User: How does an antibody grip a mostly helical surface where greasy and aromatic side chains lie among arginines and lysines? My target is a choloylglycine hydrolase/NAAA C-terminal domain-containing protein from Enterobacteriaceae.

Target sequence: MCTGFMYNNKPAYITKAESRVDSYLSNSYGPGKCGISPAEQGHWDMECQRHSGKLVLKYAVYPADKAPYAVATDYYLVAVNDEAKKSATMGLMRYLKIDTGVQKG

Starting antibody Fv: VH: QVQLVQSGAEVKKPGASVKVSCKASGYSFTMNLMEWVRQAPRQGLEWMGEILPFEGLTRLNQKFKDRVTMTRDTSTSTVYMELSSLRSEDTAVYYCARYKGFIPLAYWGQGTLVTVSS VL: DIVMTQTPLSLSVTPGQPASISCRSSQSLLYKYDDYQLYWYLHKPGQPPQLLIYEASNRFSGVPDRFSGSGSGTDFTLKISRVEAEDVGVYYCMQDSDDSSTFGGGTKVEIK

Predicted structure:
């Protein structure tokens, strides 16, 4: 159970990322939920569920200055699990510029 | 029903520009990508690019990137494709088509014939 | 750009007989979990193109079950189990990669 203090200190860029990922996932994968929580190393973890909880997509959210490439947003997204990595090219998700760890040639 | 209704046929001279419209109805306009595909006479289909109406962001075929501009008007649920510096090779039927979720080119407009001639 | 090569260029089929159209990509379309960004379209005379198959093997809404798609990697196939007169037109495969979408050159299907 998270404390209200942790949620009250959520940076604005985290709220933007959560809202955008949730919206674009819903367009591509249908309805579901996203939850977000701080991680021990200073980034935030986002977990989104689709297909009635049978599909779980995990992302890490960083401020834009941590991105290894230019981003148009104040946040930078990293896909953590295989389903999130797959999501990076699905419909609207393509426009989120999610880092999957694959070097572009 | 989902409908994509395009503007009427156009005749243009080389060097001019053309702006084709595509008015959408029956679905969430802002959250579904809209694409443009053309077909020149006796040729195959050629993807030109797409626009995300929510943000106005585009993904363009590099062949056209310097001559094509895609825009939208969310208040009228309309996208526009403008092709500049027209050549006779640009004579084609131009289609708009939209995504359904992650599925590209799922629903198509009726097509707009653009003829470029002296 | 990924080049899509279709064979044959044209196909003349006796009504009720099967047809098969091949599509080959210049690069593997494989992503993890066998999800291919490969699509099939039919352009009938006098109509806009229509979607038949998405992600290599899934029929789009309203598409008859005589149409099926298969394949993996670089090699994909559209099959029509029994060709009908309404199936006449030009069939296109398409890939939807990160940079640009590209179509194959088309396969014209006619009834003989």
């Amino acid at each position: 159970m998270c404390t209200g203090f942790m949620y009250n200190n959520k940076p604005a860029y985290i709220t933007k990322a959560e809202s955008r990922v949730d919206s674009y996932l819903s367009n591509s994968y249908g309805p579901g939920k996203c939850g977000i929580s701080p991680a021990e190393q200073g980034h935030w973890d986002m977990e989104c569920q689709r297909h009635s909880g049978k599909l779980v997509l995990k992302y890490a959210v960083y401020p834009a200055d941590k991105a290894p490439y230019a981003v148009a947003t104040d946040y930078y997204l990293v896909a953590v699990n295989d389903e999130a990595k797959k999501s990076a090219t699905m419909g609207l998700m393509r426009y989120l510029k999610i880092d999957t760890g694959v070097q572009k040639g | 029903q989902v409908q994509l209704v395009q503007s009427g046929a156009e005749v243009k001279k080389p060097g001019a520009s053309v702006k084709v419209s595509c008015k959408a109805s029956g679905y969430s306009f802002t959250m579904n990508l809209m694409e443009w595909v053309r077909q020149a006479p006796r040729q195959g289909l050629e993807w030109m690019g797409e626009i995300l109406p929510f943000e106005g962001l585009t993904r363009l075929n590099q062949k056209f990137k310097d001559r094509v501009t895609m825009t939208r008007d969310t208040s009228t649920s309309t996208v526009y494709m403008e092709l500049s510096s027209l050549r006779s090779e640009d004579t084609a039927v131009y289609y708009c088509a939209r995504y359904k979720g992650f599925i590209p080119l799922a629903y198509w407009g009726q097509g707009t014939l653009v003829t470029v001639s002296s | 750009d990924i080049v899509m090569t279709q064979t044959p260029l044209s196909l003349s089929v006796t009504p009720g007989q099967p047809a098969s159209i091949s599509c080959r990509s210049s690069q593997s379309l494989l992503y993890k979990y066998d999800d291919y960004q490969l699509y099939w379209y039919l352009h009938k005379p006098g109509q806009p193109p229509q979607l038949l198959i998405y992600e290599a093997s899934n029929r789009f809404s309203g598409v008859p079950d005589r149409f099926s798609g298969s394949g993996s990697g670089t090699d994909f196939t559209l099959k029509i189990s029994r060709v009908e007169a309404e199936d006449v037109g030009v069939y296109y495969c398409m890939q939807d990669s990160d940079d640009s979408s590209t179509f194959g050159g088309g396969t014209k299907v006619e009834i003989k």

Expert: It has to cover the nonpolar surface while leaving each nearby charge a partner or access to water. All structures and binding outcomes here are computed predictions, not measurements. HC and LC denote the antibody's heavy and light chains, and numbering is sequential along each chain.

User: HC Phe54 rests on target Tyr24, and LC Lys32 forms a salt bridge with target Asp82. What does HC F54L + LC K32F do?

Expert: This mutant is predicted to bind more tightly and becomes the current lead. HC Leu54 only grazes Tyr24, while LC Phe32 lies against target Lys85 and Lys86. Packing on the lysines' hydrocarbon stems may repay the lost bridge, though either substitution could be responsible.

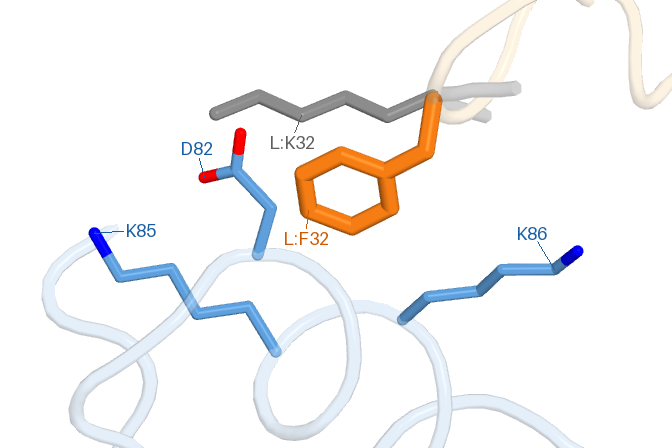
LC K32F near target Asp82, Lys85 and Lys86, with the old side chain gray, the new one orange and target residues blue. Dashes in these pictures mark polar contacts in a single prediction; a bond that most other predictions lack is treated as absent in the text.

User: What about HC T58Q + R59Y? Thr58 brushes target Tyr95, and Arg59 sits near the like charge of target Arg94.

Expert: The pair is predicted to diminish binding sharply. Removing a repulsion sounds helpful, but no reliable bound structure emerges, so contacts cannot explain the loss.

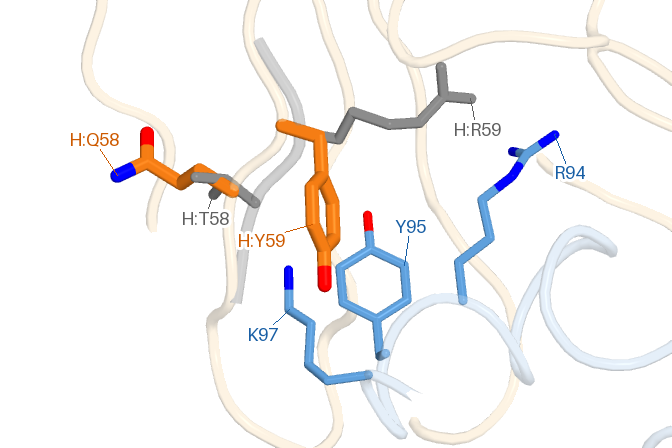
HC T58Q + R59Y overlaid on the lead's pose, by target Arg94, Tyr95 and Lys97.

User: HC Glu50 hydrogen-bonds to target Tyr95, and LC Tyr31 leans on target Lys86. How does HC E50I + LC Y31T fare?

Expert: It is predicted to bind far more weakly, and its placement is uncertain. Isoleucine cannot make glutamate's hydrogen bond, a plausible cost alongside losing the LC ring.

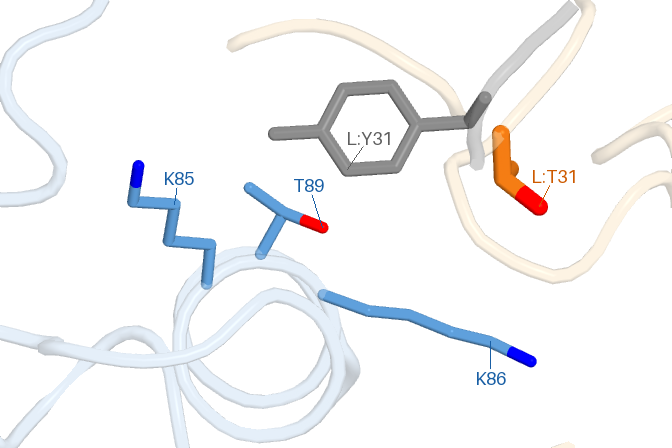
LC Y31T overlaid on the lead's pose, by target Lys85, Lys86 and Thr89.

User: And HC L57M + Y99L? Leu57 touches target Tyr95, while Tyr99 covers target Gly91 and hydrogen-bonds to Arg94.

Expert: Predicted binding is greatly diminished, with no dependable pose. Losing the tyrosine's hydrogen bond or putting a more flexible chain against Tyr95 might contribute.

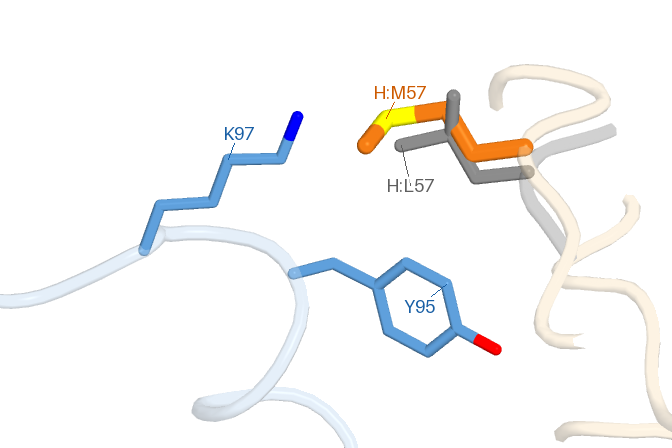
HC L57M with target Tyr95 and Lys97.

User: HC Y99G + LC F32R replaces that same tyrosine, plus the ring against target Lys85 and Lys86. What happens?

Expert: The mutant is predicted to bind much more weakly. Its geometry is unresolved, but glycine could leave a gap, and arginine could be repelled by the lysines.

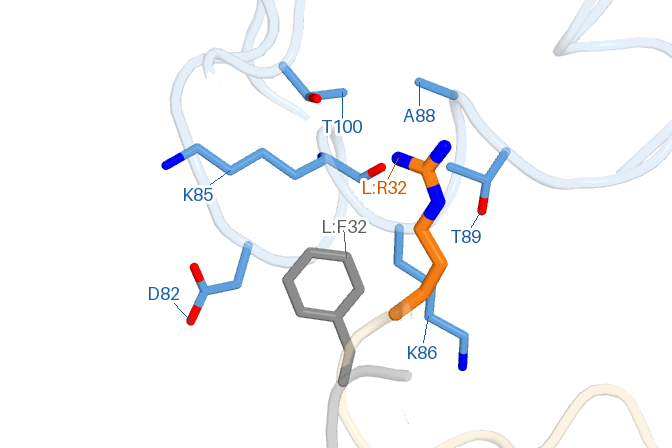
LC F32R overlaid on the lead's pose, near target Asp82, Lys85 and Lys86.

User: Consider HC L54I + E55D. Leu54 skims target Tyr24, and Glu55 both hydrogen-bonds to that tyrosine and pairs with target Arg20.

Expert: These conservative substitutions are predicted to diminish binding severely, leaving no trustworthy pose. Aspartate may be too short to reach both partners, although isoleucine's branching could also disturb the loop.

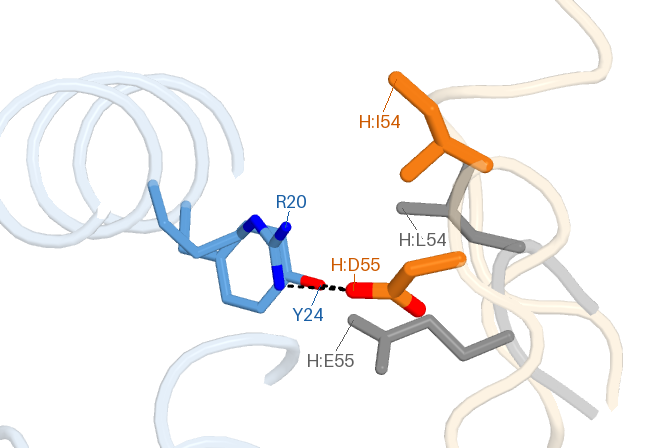
HC L54I + E55D with target Arg20 and Tyr24.

User: HC Leu33 sits on target Gly91, Leu92 and Tyr95, and HC Leu54 still just reaches Tyr24. What of HC L33I + L54Y?

Expert: It is predicted to bind far more weakly. Ile33 keeps the same neighbours and Tyr54 packs against Tyr24, but several contacts elsewhere disappear, including a backbone hydrogen bond between LC Asp96 and target Arg94. The new shapes may shift how the whole antibody sits.

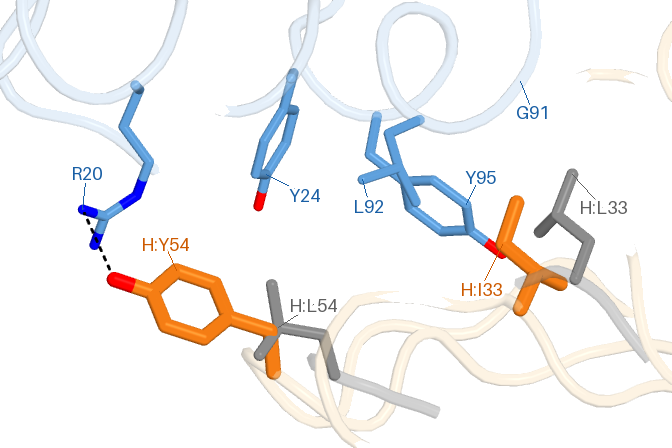
HC L33I + L54Y with target Tyr24, Gly91, Leu92 and Tyr95.

User: How about HC R59E + LC Y31H? The arginine is close to target Arg94, and the tyrosine contacts target Lys86.

Expert: Predicted binding is about unchanged, so the current lead stays. HC Glu59 touches target Tyr95 and forms a salt bridge with Lys97, and HC Glu50 gains one with Arg94. However, LC His31 makes no lasting contact, and HC Phe102 leaves target Ser28 and Tyr29. The gains and losses may cancel.

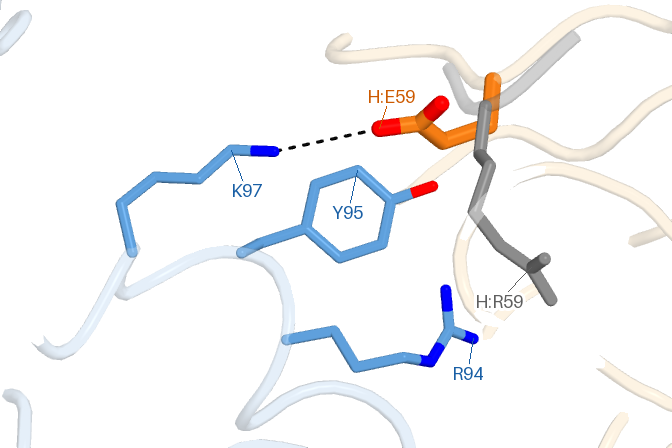
HC R59E with target Arg94, Tyr95 and Lys97.

User: HC Phe102, in CDR-H3, lies across target Ser28, Tyr29 and Met90. What does HC F102S do alone?

Expert: It is predicted to boost binding and is carried forward. Ser102 retains Ser28 and Met90, and LC Gln37 gains a hydrogen bond to target Thr89, though LC Asp35 loses its bridge to target Lys86. The ring appears dispensable, and removing it may let neighbouring loops settle differently.

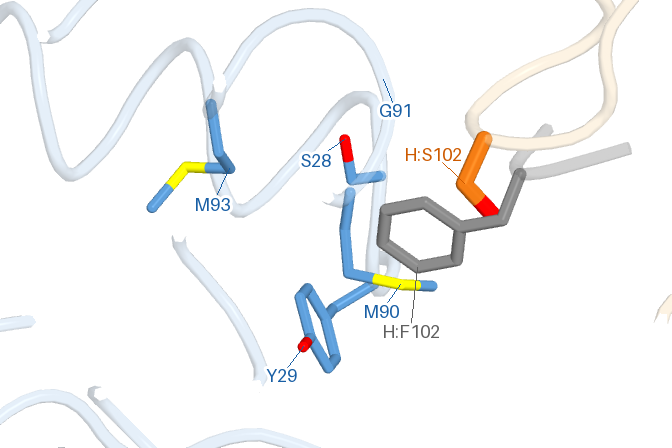
HC F102S with target Ser28, Tyr29 and Met90.

User: With HC Ser102 on target Ser28 and Met90, and LC Phe32 on target Lys85 and Lys86, what follows from HC S102L + LC F32K?

Expert: The result is predicted to bind more tightly and becomes the current lead. Leu102 adds contact with target Tyr29. The restored LC Lys32 has no stable partner, but LC Tyr33 now reaches Lys85. Leucine may fill the patch without phenylalanine's bulk, though its contribution is not isolated.

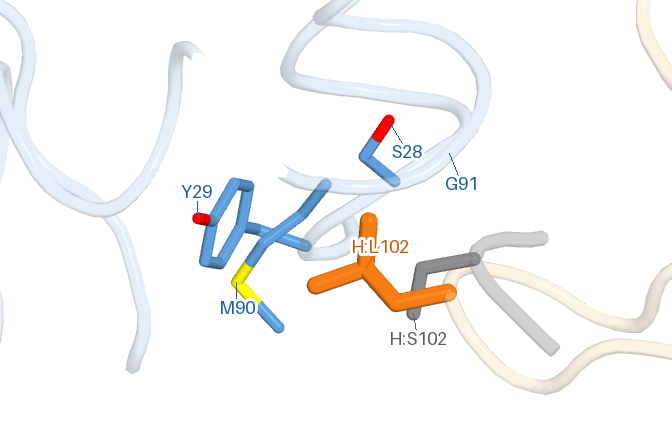
HC S102L with target Ser28, Tyr29 and Met90.

User: What about HC L102E + LC Y31T? Leu102 covers that patch, while LC Tyr31 now has no persistent target contact.

Expert: Binding is predicted to diminish greatly, and no clear pose emerges. Burying a charge beside target Met90 could be costly, and LC Tyr31 might support its loop even without touching the target.

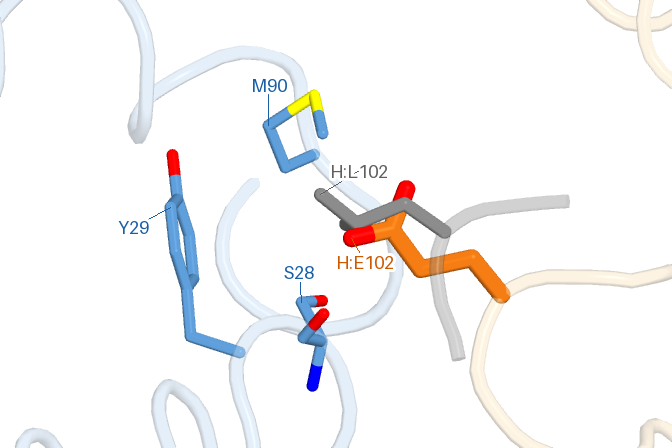
HC L102E with target Ser28, Tyr29 and Met90.

User: HC Leu57 meets target Tyr95, and HC Tyr99 meets target Gly91. How does HC L57Q + Y99N compare?

Expert: This mutant is predicted to bind much more weakly. Gln57 still packs against Tyr95 and hydrogen-bonds to its backbone, but Asn99 only brushes target Leu92, and HC Glu55 loses its hydrogen bond to target Tyr24. The new bond apparently cannot offset looser contact elsewhere.

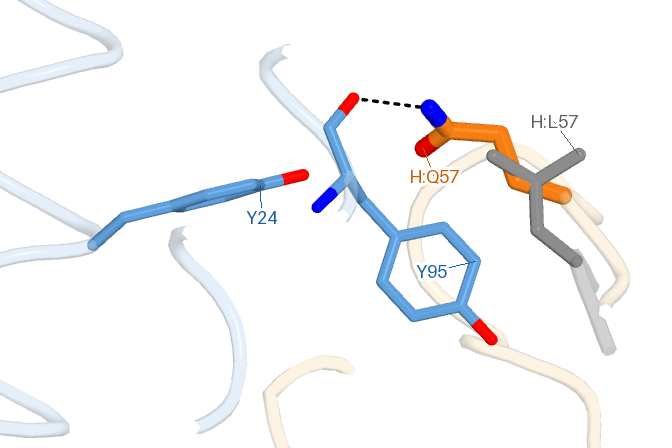
HC L57Q with target Tyr24 and Tyr95.

User: And HC L33Y + LC Y33R? The leucine contacts target Gly91 and Tyr95, and the tyrosine lies along target Lys85 and Lys86.

Expert: Together they are predicted to diminish binding steeply. Without a credible pose, I can only suggest crowding near Gly91 or repulsion between arginine and the lysines.

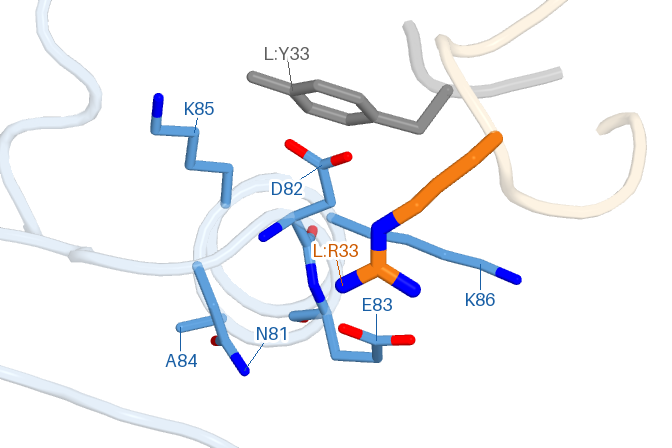
LC Y33R overlaid on the lead's pose, near target Asp82, Glu83, Lys85 and Lys86.

User: LC Y33R + D98F replaces that same tyrosine and an aspartate salt-bridged to target Arg94. What is the outcome?

Expert: Far weaker binding is predicted, with the complex poorly defined. Both substitutions make the antibody more positive, which probably suits this basic surface badly.

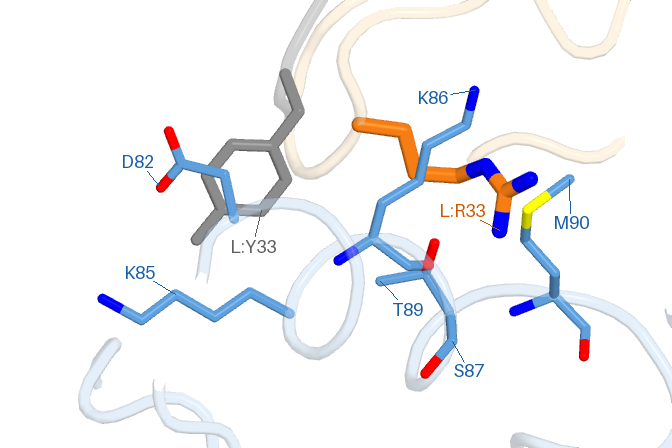
LC Y33R overlaid on the lead's pose, near target Lys85, Lys86 and Thr89.

User: Take HC L33V + LC D98Y, changing the leucine on target Gly91 and Tyr95 and the aspartate paired with Arg94.

Expert: It is predicted to bind much more weakly and cannot be placed reliably. Valine may fall short of the leucine's partners, and tyrosine cannot keep the salt bridge.

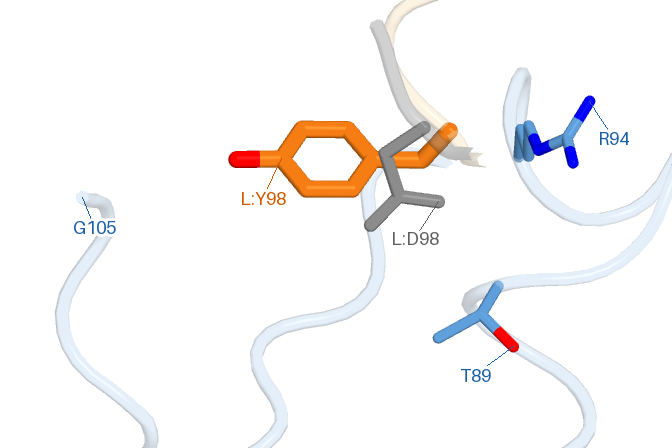
LC D98Y overlaid on the lead's pose, by target Thr89 and Arg94.

User: What does HC E55Y do, given Glu55's salt bridge to target Arg20 and hydrogen bond to Tyr24?

Expert: This substitution alone is predicted to diminish binding drastically. There is no convincing pose, but the likely problem is that a bulky, neutral ring cannot stand in for the carboxylate.

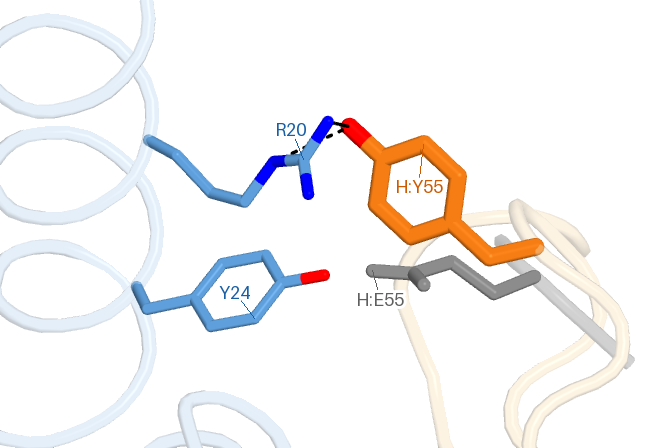
HC E55Y with target Arg20 and Tyr24.

User: HC Leu52 presses on target Leu92 and Tyr95, while HC Leu105 makes no consistent target contact. What about HC L52A + L105G?

Expert: The pair is predicted to boost binding, and this mutant becomes the current lead. Ala52 keeps Tyr95, HC Leu33 regains Leu92, HC Leu54 reaches target Arg20, and HC Glu50 forms a salt bridge with target Arg94. Some contacts go, including HC Tyr99 on target Gly91 and HC Leu102 on Tyr29. Less bulk may let CDR-H2 seat better, or Gly105 may act indirectly through CDR-H3.

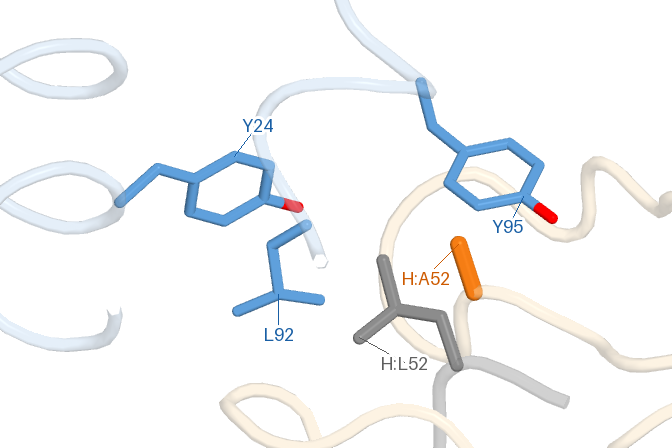
HC L52A with target Tyr24, Leu92 and Tyr95.

User: And HC E55V + L102Q? Glu55 holds target Arg20 and Tyr24, and Leu102 rests on target Ser28 and Met90.

Expert: This mutant is predicted to bind far more weakly. Val55 hardly reaches either partner, and Gln102 keeps only Met90. Losing the glutamate's bonds probably matters, as HC E55Y suggests, and a regained bridge from LC Lys32 to target Asp82 does not compensate.

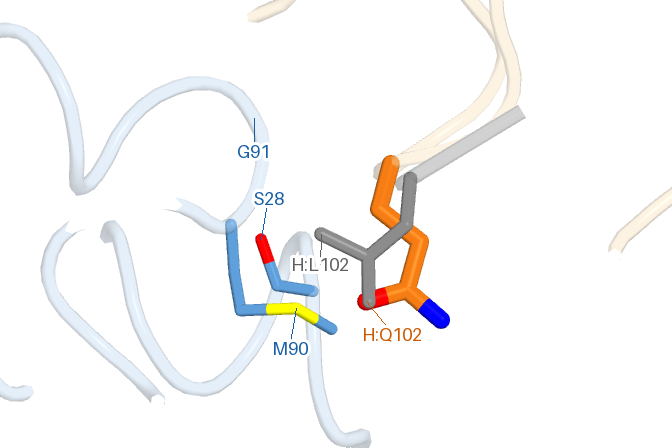
HC L102Q with target Ser28, Met90 and Gly91.

User: Which design comes out best overall?

Expert: The one carrying HC L52A + F54L + F102L + L105G with the starting LC. It is predicted to bind far more tightly than the starting antibody, with a confidently modelled interface.

Its sequence: VH: QVQLVQSGAEVKKPGASVKVSCKASGYSFTMNLMEWVRQAPRQGLEWMGEIAPLEGLTRLNQKFKDRVTMTRDTSTSTVYMELSSLRSEDTAVYYCARYKGLIPGAYWGQGTLVTVSS VL: DIVMTQTPLSLSVTPGQPASISCRSSQSLLYKYDDYQLYWYLHKPGQPPQLLIYEASNRFSGVPDRFSGSGSGTDFTLKISRVEAEDVGVYYCMQDSDDSSTFGGGTKVEIK

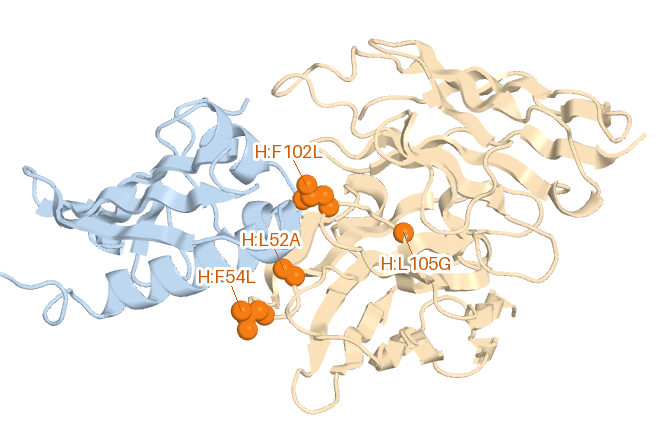
The whole final complex, with the target pale blue, the antibody pale orange and side chains that differ from the start as orange spheres.

User: So what does this target want from a binder?

Expert: The predictions favor acidic side chains facing its arginines. The clearest case is HC Glu55, which engages target Arg20 and Tyr24. HC Glu50 and LC Asp96 pair with target Arg94, and Glu50 also hydrogen-bonds to target Tyr95.

For packing, they favor modest aliphatic side chains: HC Leu33, Ala52 and Leu57 around target Tyr95, HC Met31 and Leu54 at target Tyr24, and HC Leu102 at target Ser28 and Met90, where serine also outperforms phenylalanine. LC Tyr33 supplies a neutral ring against target Lys85 and Lys86.

They disfavor replacing HC Glu55. On the less certain evidence of paired substitutions, they also disfavor arginine at LC 32 or 33, glutamate at HC 102, and replacing HC Leu33, HC Tyr99 or LC Asp98, even though the latter two are not among the final design's main contacts. Overall, the predictions favor well-placed negative charges and a close fit over added bulk.